# Changing a minibinder against a molybdenum cofactor carrier

The binder covered a helix and neighbouring loops of the molybdenum cofactor carrier from Synechococcales. This surface mixed exposed hydrophobic side chains with histidines, glutamines and charged groups. All structures and binding effects here were inferred by computation, not observed.

Target: MSTGIPLLVGAGPLPELRMREACTALADCWGLDLSHICEGESPLKLLSDSAAQQGLVRLSGDAARQRPEGGSWLDALADWRHPLLLLVAGEPDGSVAGSAAAYTALCHQLGAPLIGLVQIGAQWNRLQRRRDGLPWIGWIPAAGTPERELALNHLVQHLSQRTVTAAATGAATPRP

Starting binder: MKKKKKMTKEDYEELRELYRRMKEAKKAGNFKEYDRLFDEFFDKYNSLSYEEAEEALRKILKE

Backbone model:
């Protein structure tokens, strides 16, 4: 089943530079523009704007935080059936933060359409990721590592199979 | 803790072959095989000395 382009969401707030770097690499590999929205901004800025949904968008801050206007970003994604990816920082020992499981469970409880989880950095330990029992779909290695291109291409292949983009539909008509 | 092993010539050739097959599978649209080879590649890659595995991959990617 194909979905729209997912919102990029940290499993808990991620450091700005780290998240921006990883999302930029993903957008570049996928061939999409990347834009940014903050947790304090209204979800309607994205969810009611079909033009804004043509590229990749990263949400800074904490998607689970209650907003002054009511509800969290995750609540809004659930209400609008808008897909998301959870980004999770990997640790040097091969572990991931417990927030990966917590945010996955929260997405399921709220009905937010979770496409899957993506590990940022560290090594990809498939055995450990299978033991996590979470819907991992790929990994964005650290900048400058030789495995980065291979892992990004693999991740984009998974995402392309699950989503519909202008590049995937042939909408990019050659100009005379 | 898993013990990393020193890379042999056979290990290097195996990584090269897995990469070659991975590219073929993707080009042919056989994405199930592509996923399987990706996983097999990194299972082998992560079993080897980190420094040697990275050097090998840099060489493989330049081919």
């Amino acid at each position: 089943m194909s979905t729209g382009i997912p919102l990029l969401v940290g499993a808990g707030p991620l450091p700005e530079l780290r998240m921006r770097e990883a999302c930029t690499a993903l957008a570049d590999c996928w061939g999409l523009d990347l834009s940014h929205i903050c947790e304090g901004e209204s979800p309607l800025k994205l969810l009611s704007d079909s033009a804004a949904q043509q590229g990749l968008v990263r949400l800074s801050g904490d998607a689970a935080r209650q907003r002054p206007e009511g509800g969290s970003w995750l609540d809004a994604l659930a209400d609008w059936r808008h897909p998301l990816l959870l980004l999770v920082a990997g640790e040097p020992d091969g572990s991931v933060a417990g927030s990966a499981a917590a945010y996955t469970a929260l997405c399921h409880q709220l009905g937010a359409p979770l496409i899957g989880l993506v590990q940022i950095g560290a090594q990809w330990n498939r055995l450990q990721r299978r033991r996590d029992g979470l819907p991992w779909i790929g990994w964005i290695p650290a900048a400058g590592t030789p495995e980065r291109e291979l892992a990004l291409n693999h991740l984009v292949q998974h995402l392309s199979q699950r989503t519909v983009t202008a590049a995937a539909t042939g909408a990019a008509t050659p100009r005379p | 803790m898993k013990k990393k092993k020193k890379m042999t010539k056979e290990d290097y050739e195996e990584l090269r072959e897995l990469y070659r097959r991975m590219k073929e599978a993707k080009k042919a649209g056989n994405f199930k095989e592509y996923d399987r080879l990706f996983d097999e590649f990194f299972d082998k890659y992560n079993s080897l000395s980190y420094e040697e595995a990275e050097e090998a991959l840099r060489k493989i990617l330049k081919e």

The binder had three helices and 63 residues, so every residue numbered above 100 is the target's. Each mutant was made from, and compared with, the working design, meaning the best so far.

## Leu57Ser

Leu57, in the binder's third helix, rested against the target's Pro146 and Glu147. With serine there, predicted affinity was far lower, and the binder could not be placed reliably. A small polar side chain probably left the proline ring poorly covered.

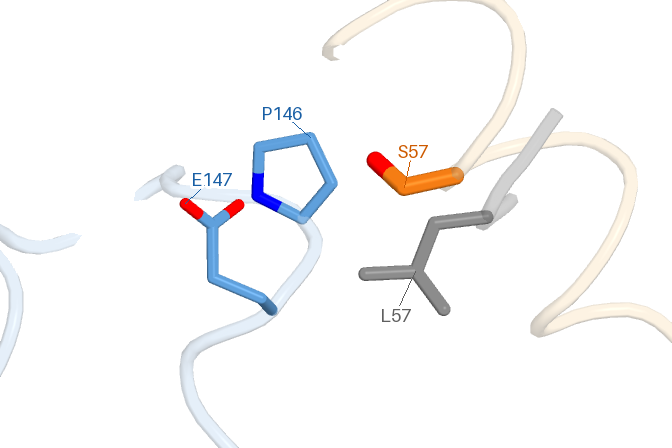
Leu57Ser beside Pro146 and Glu147, with the old side chain gray, the new one orange and target residues blue. These views use one predicted model apiece and draw its polar contacts as dashes; a bond that most other predictions lack is treated as absent in the text.

## Tyr34Ser

Tyr34, in the second helix, lay against His154 and Gln157 and hydrogen-bonded to the His154 backbone. Computed binding went down sharply on changing it to serine, leaving no trustworthy pose. Serine presumably could not replace the ring's broad surface.

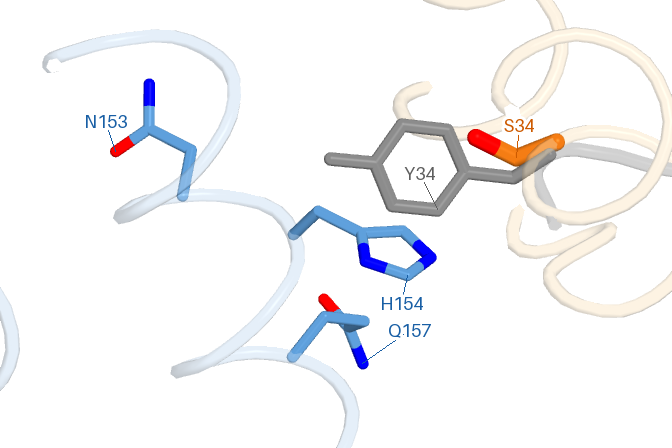
Tyr34Ser, laid onto the earlier pose, near Asn153, His154 and Gln157.

## Lys4Arg, Phe41Tyr, Arg58Glu

Lys4 grazed Gln123, Phe41 met Leu150, and Arg58 leaned on Pro146. The modelled interface deteriorated severely, and the binder's position became uncertain. A hydroxyl beside Leu150 or another acid near Glu147 could have been responsible.

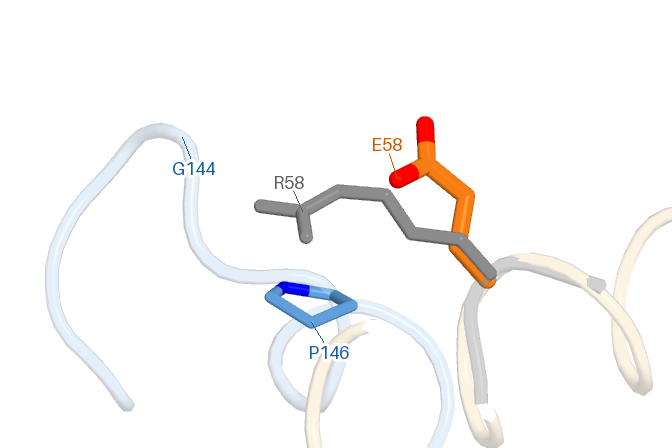
Arg58Glu, laid onto the earlier pose, near Gly144 and Pro146.

## Asp39Asn

Asp39, in the second helix, formed a salt bridge with Arg126. With its neutral amide counterpart, the modelled interface improved, and this mutant became the working design. Asn39 still touched Arg126, and Leu57 gained contact with Leu150. Exposed salt bridges often contribute little, although the contacts did not clearly explain the gain.

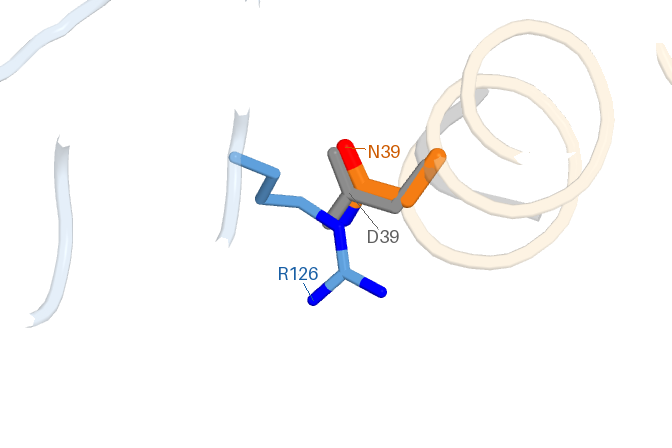
Asp39Asn beside Arg126.

## Asp35Ser, Tyr45Asn, Arg58Lys

Asp35 hydrogen-bonded to His154 and His158, Tyr45 to Glu147, and Arg58 to the Gly144 backbone. Predicted affinity was much lower, with no dependable pose. Shortening these side chains may have put their partners out of reach, but the effects could not be separated.

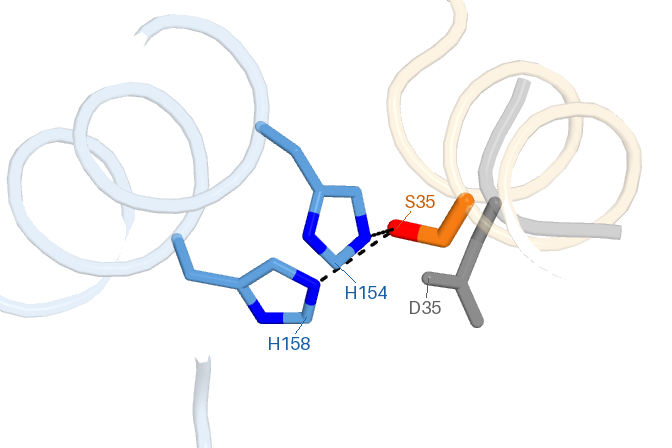
Asp35Ser near His154 and His158.

## Met7Val, Glu17Arg, Phe31Trp

Met7 and Glu17 had no lasting target contact, while Phe31 lay against Gln157 and Gln161. Computed binding went up, and all three changes entered the working design. Trp31 also reached His154 and His158 and hydrogen-bonded to Gln161, whereas Val7 and Arg17 stayed off the target. The larger ring was a plausible contributor, though it was not tested alone.

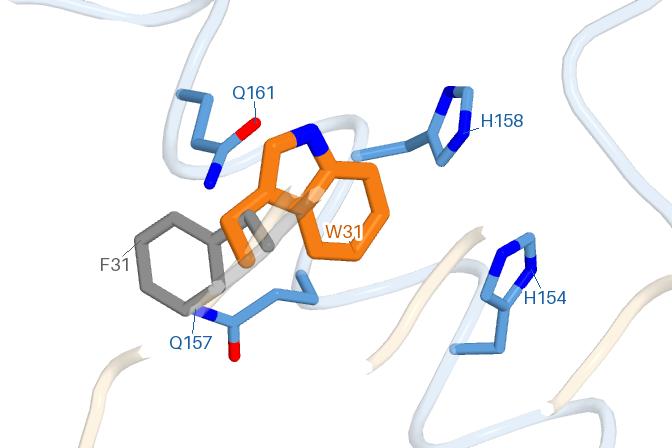
Phe31Trp among His154, Gln157, His158 and Gln161.

## Lys26Leu, Tyr45Lys, Tyr50Glu

Lys26 brushed Asn153, Tyr45 hydrogen-bonded to Glu147, and Tyr50 rested on Gln123. Here the modelled interface deteriorated greatly. Lys45 formed a salt bridge with Glu147 and a hydrogen bond to Gln123, but Leu26 and Glu50 only skimmed the target. Phe42 lost Leu150 and Leu57 lost Pro146, so the new polar contacts apparently did not offset poorer packing.

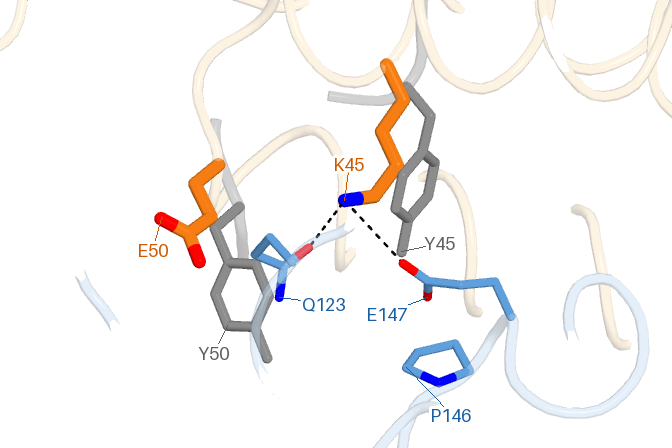
Tyr45Lys and Tyr50Glu near Gln123, Pro146 and Glu147.

## Lys26Leu, Glu54Gln, Leu61Gln

Lys26 again only brushed Asn153. Glu54 and Leu61 both touched Pro146, with Glu54 close to the like charge of Glu147. Predicted affinity was higher, and the working design took on all three changes.

Leu26 settled against Asn153, Gln54 hydrogen-bonded to Glu147, and Gln61 bonded to the Pro146 backbone. Lys23 also gained a salt bridge with Glu149. Replacing a repulsion with a hydrogen bond probably helped, since glutamine matches glutamate in size but can donate to a carboxylate.

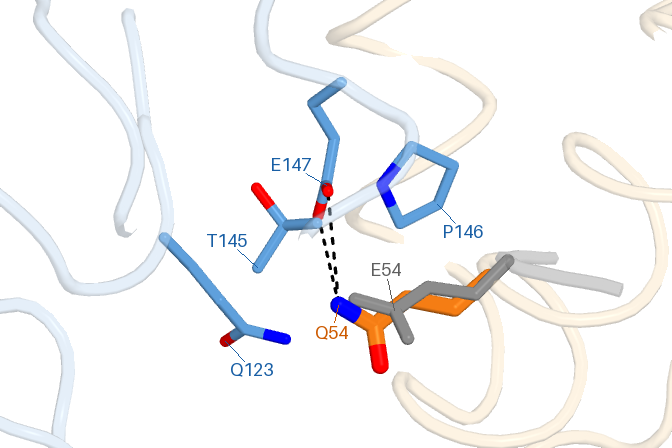
Glu54Gln near Gln123, Thr145, Pro146 and Glu147.

## Gln54Glu

This change restored the acid where Gln54 touched Pro146 and bonded to Glu147. Computed binding went down. Glu54 kept the proline contact but again faced a like charge, and Asp35 lost its bond to His158. The isolated reversal supported a real contribution from Gln54 in the model.

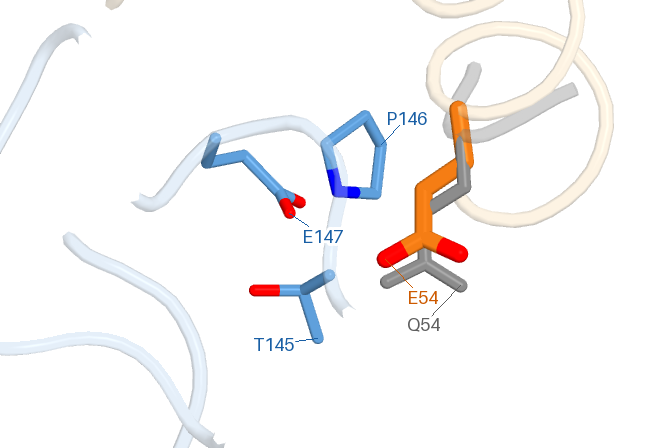
Gln54Glu beside Thr145, Pro146 and Glu147.

## Tyr34Leu, Tyr50Glu, Gln61Ala

Tyr34 now bonded to the Leu150 backbone and covered Asn153, His154 and Gln157. Tyr50 met Gln123, and Gln61 held the Pro146 backbone. The modelled interface deteriorated. The pose shifted, the smaller replacements made only glancing contacts, and Phe38 and Phe42 both left Leu150. Lost bulk may have unseated the binder.

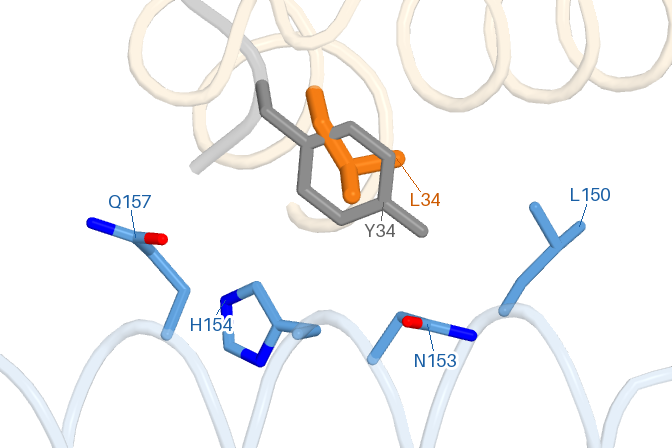
Tyr34Leu near Leu150, Asn153, His154 and Gln157.

## Phe38Glu

Phe38, midway along the second helix, sat against Leu150, Ala151 and His154. Glutamate made predicted affinity far lower, and no convincing pose emerged. Removing the ring and pushing a charge into this largely nonpolar site were both likely costs.

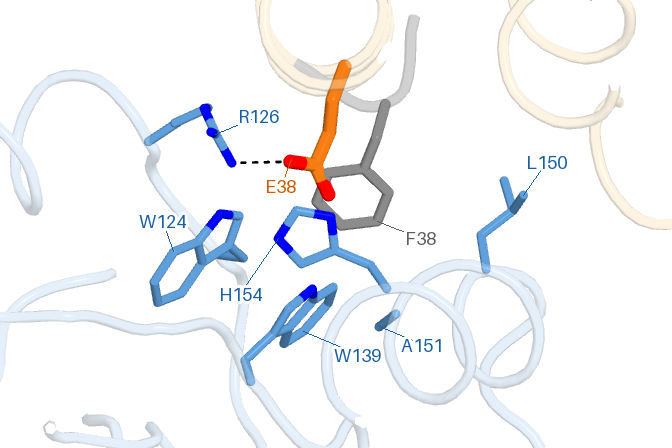
Phe38Glu among Trp124, Arg126, Trp139, Leu150, Ala151 and His154.

## Met1Ser

Met1, at the binder's amino terminus, had no persistent target contact. Computed binding was essentially unchanged with serine, and the working design kept methionine. Ser1 also stayed clear of the target, which probably explained the indifference.

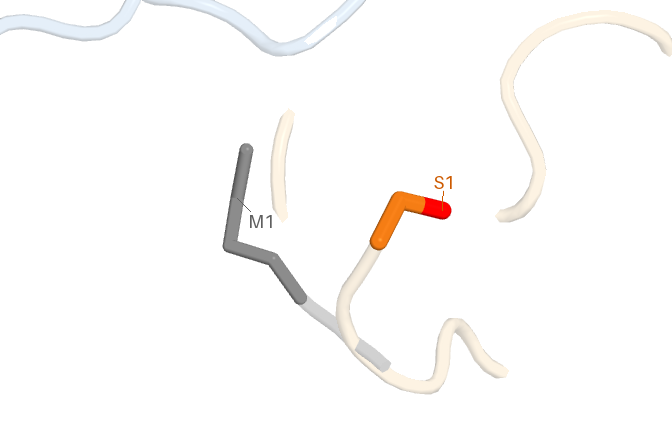
Met1Ser, with the old binder laid onto the new pose and no target residue close enough to draw.

## Trp31Gln, Phe38Tyr, Asn46Trp

In the working design, Trp31 rested on Gln157, Phe38 met Leu150, Ala151 and His154, and Asn46 bonded to the Trp124 backbone. For this mutant, predicted affinity was lower. Gln31 bonded to Gln161, and Trp46 kept the backbone bond while reaching Gln123 and Trp139. Tyr38, however, lost Leu150, which may have outweighed those additions.

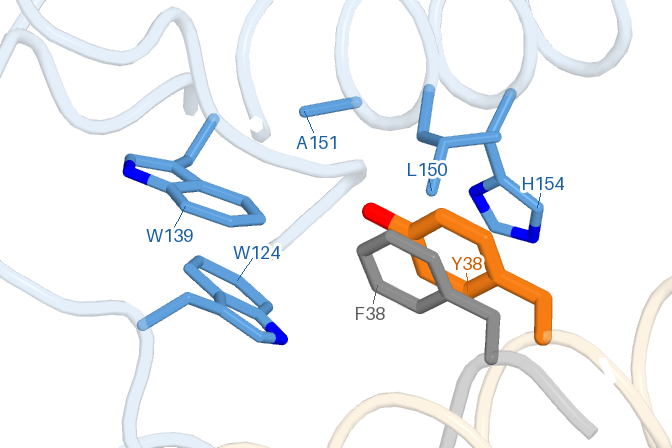
Phe38Tyr among Trp124, Trp139, Leu150, Ala151 and His154.

## Glu24Ala, Tyr34Phe, Tyr45Lys

Glu24 had no regular target partner, Tyr34 bonded to the Leu150 backbone, and Tyr45 bonded to Glu147. The modelled interface held about level, and the changes were not kept. Phe34 lay against Leu150, Asn153 and His154, while Lys45 paired with Glu147. This suggested that the ring at 34 mattered more than its hydroxyl, and that lysine at 45 could be tolerated.

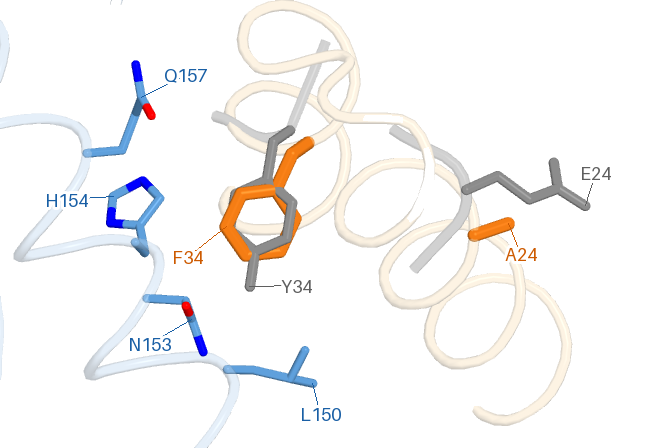
Tyr34Phe and Glu24Ala, with Leu150, Asn153, His154 and Gln157.

## Trp31Arg, Asn46Asp, Leu57Ala

Trp31 touched Gln157, Asn46 bonded to the Trp124 backbone, and Leu57 spanned Pro146, Glu147 and Leu150. Computed binding went down steeply, and the pose was left unresolved. Trimming Leu57 echoed the earlier serine mutant, although losing the Trp31 ring or the Asn46 amide could also have contributed.

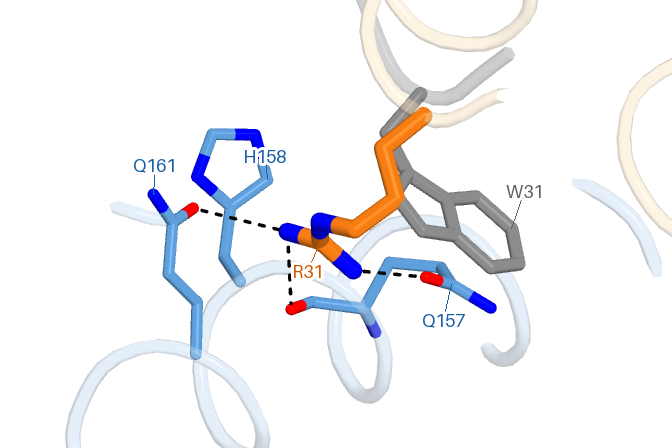
Trp31Arg near Gln157, His158 and Gln161.

## Lys23His, Phe38Tyr, Leu57Arg

Lys23 paired with Glu149, while Phe38 and Leu57 both touched Leu150. The modelled interface deteriorated drastically, with no credible placement of the binder. Adding polar groups around Leu150 was a likely cause, perhaps compounded by losing the lysine's charge.

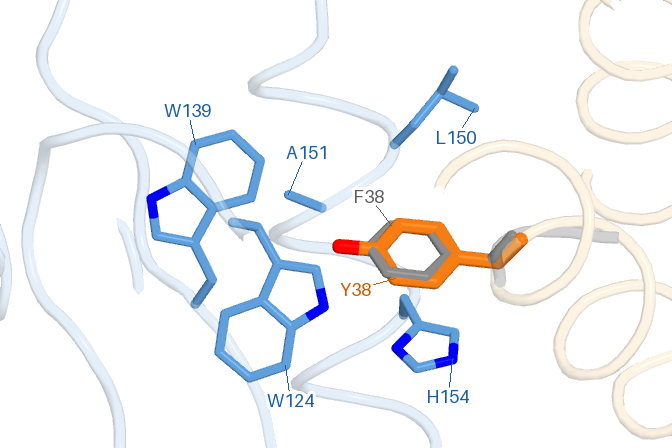
Phe38Tyr with Trp124, Trp139, Leu150, Ala151 and His154.

## Tyr19Ala, Trp31Leu, Tyr50Thr

These aromatic residues touched Leu150, Gln157 and Gln123, respectively. With smaller side chains, predicted affinity was lower. Leu31 still reached Gln157 and added Gln161, but Ala19 left the target and Thr50 scarcely met Gln123. The Lys23 salt bridge also disappeared, consistent with a looser hold by the first helix.

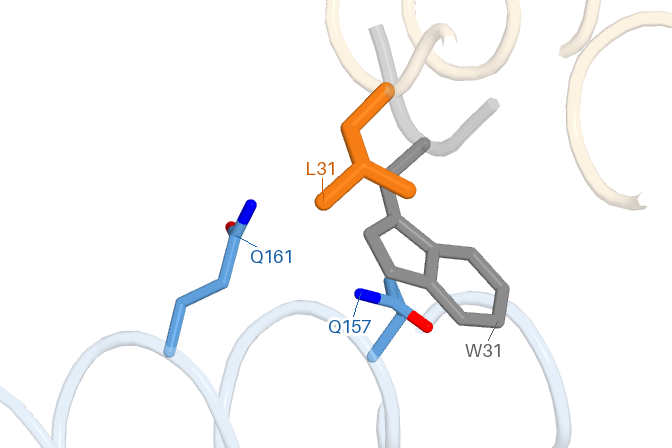
Trp31Leu beside Gln157 and Gln161.

## Tyr34Phe, Asn39Asp, Tyr50Lys

Tyr34 bonded to the Leu150 backbone, Asn39 touched Arg126, and Tyr50 touched Gln123. Computed binding stayed about the same, so the working design stood. Phe34 retained Asn153 and His154, Lys50 retained Gln123, and Asp39 met Arg126 without a salt bridge. Any advantage of asparagine at 39 therefore seemed to depend on context.

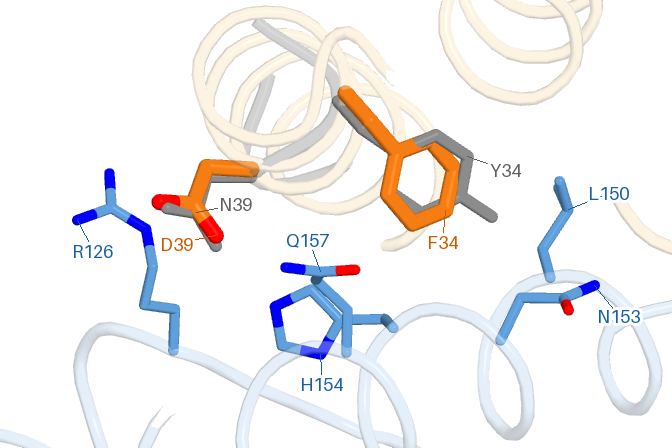
Tyr34Phe and Asn39Asp, with Arg126, Leu150, Asn153, His154 and Gln157.

## Lys23Arg, Phe38Leu, Gln54Asp

Lys23 paired with Glu149, Phe38 covered Leu150, Ala151 and His154, and Gln54 bonded to Glu147. Predicted affinity was much lower, and the model settled on no reliable pose. Leucine may have underfilled the site at 38, while aspartate probably revived the repulsion with Glu147.

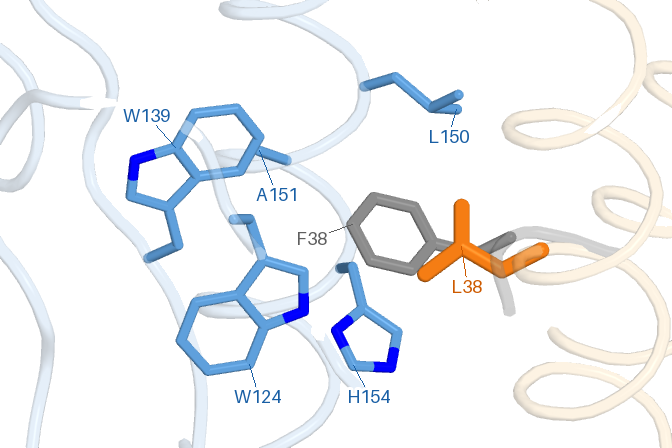
Phe38Leu among Trp124, Trp139, Leu150, Ala151 and His154.

## The final design

The best design carried Met7Val, Glu17Arg, Lys26Leu, Phe31Trp, Asp39Asn, Glu54Gln and Leu61Gln. Its predicted affinity was far higher than that of the starting binder, and its interface was modelled with confidence.

Final binder: MKKKKKVTKEDYEELRRLYRRMKEALKAGNWKEYDRLFNEFFDKYNSLSYEEAQEALRKIQKE

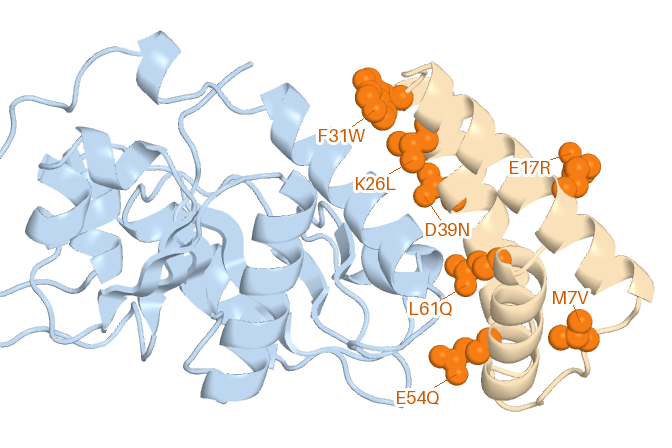
The final complex, with the target pale blue, the binder pale orange and side chains that differ from the start as orange spheres.

## What the target wanted from a binder

The predictions favored a hydrophobic collar around the target's Leu150, formed by the binder's Tyr19, Met22, Phe38, Phe41, Phe42 and Leu57. Every mutant that replaced Phe38 or Leu57 fared worse, including a single change at each. Further along the target helix, the models favored an aromatic ring at 34, either tyrosine or phenylalanine, and probably tryptophan at 31.

Around this centre, the predictions favored a neutral hydrogen-bond donor at 54, facing Glu147. The best design also paired Tyr45 with Glu147, Gln61 with the Pro146 backbone, Asn46 with the Trp124 backbone, Asp35 with His154 and His158, and Lys23 with Glu149, though none of these was tested alone. Asn39 sufficed beside Arg126, which formed a salt bridge with the binder's Asp43.

The computed results argued against an acid at 54, against small or polar side chains in the collar, and against giving up close packing for extra polar contacts.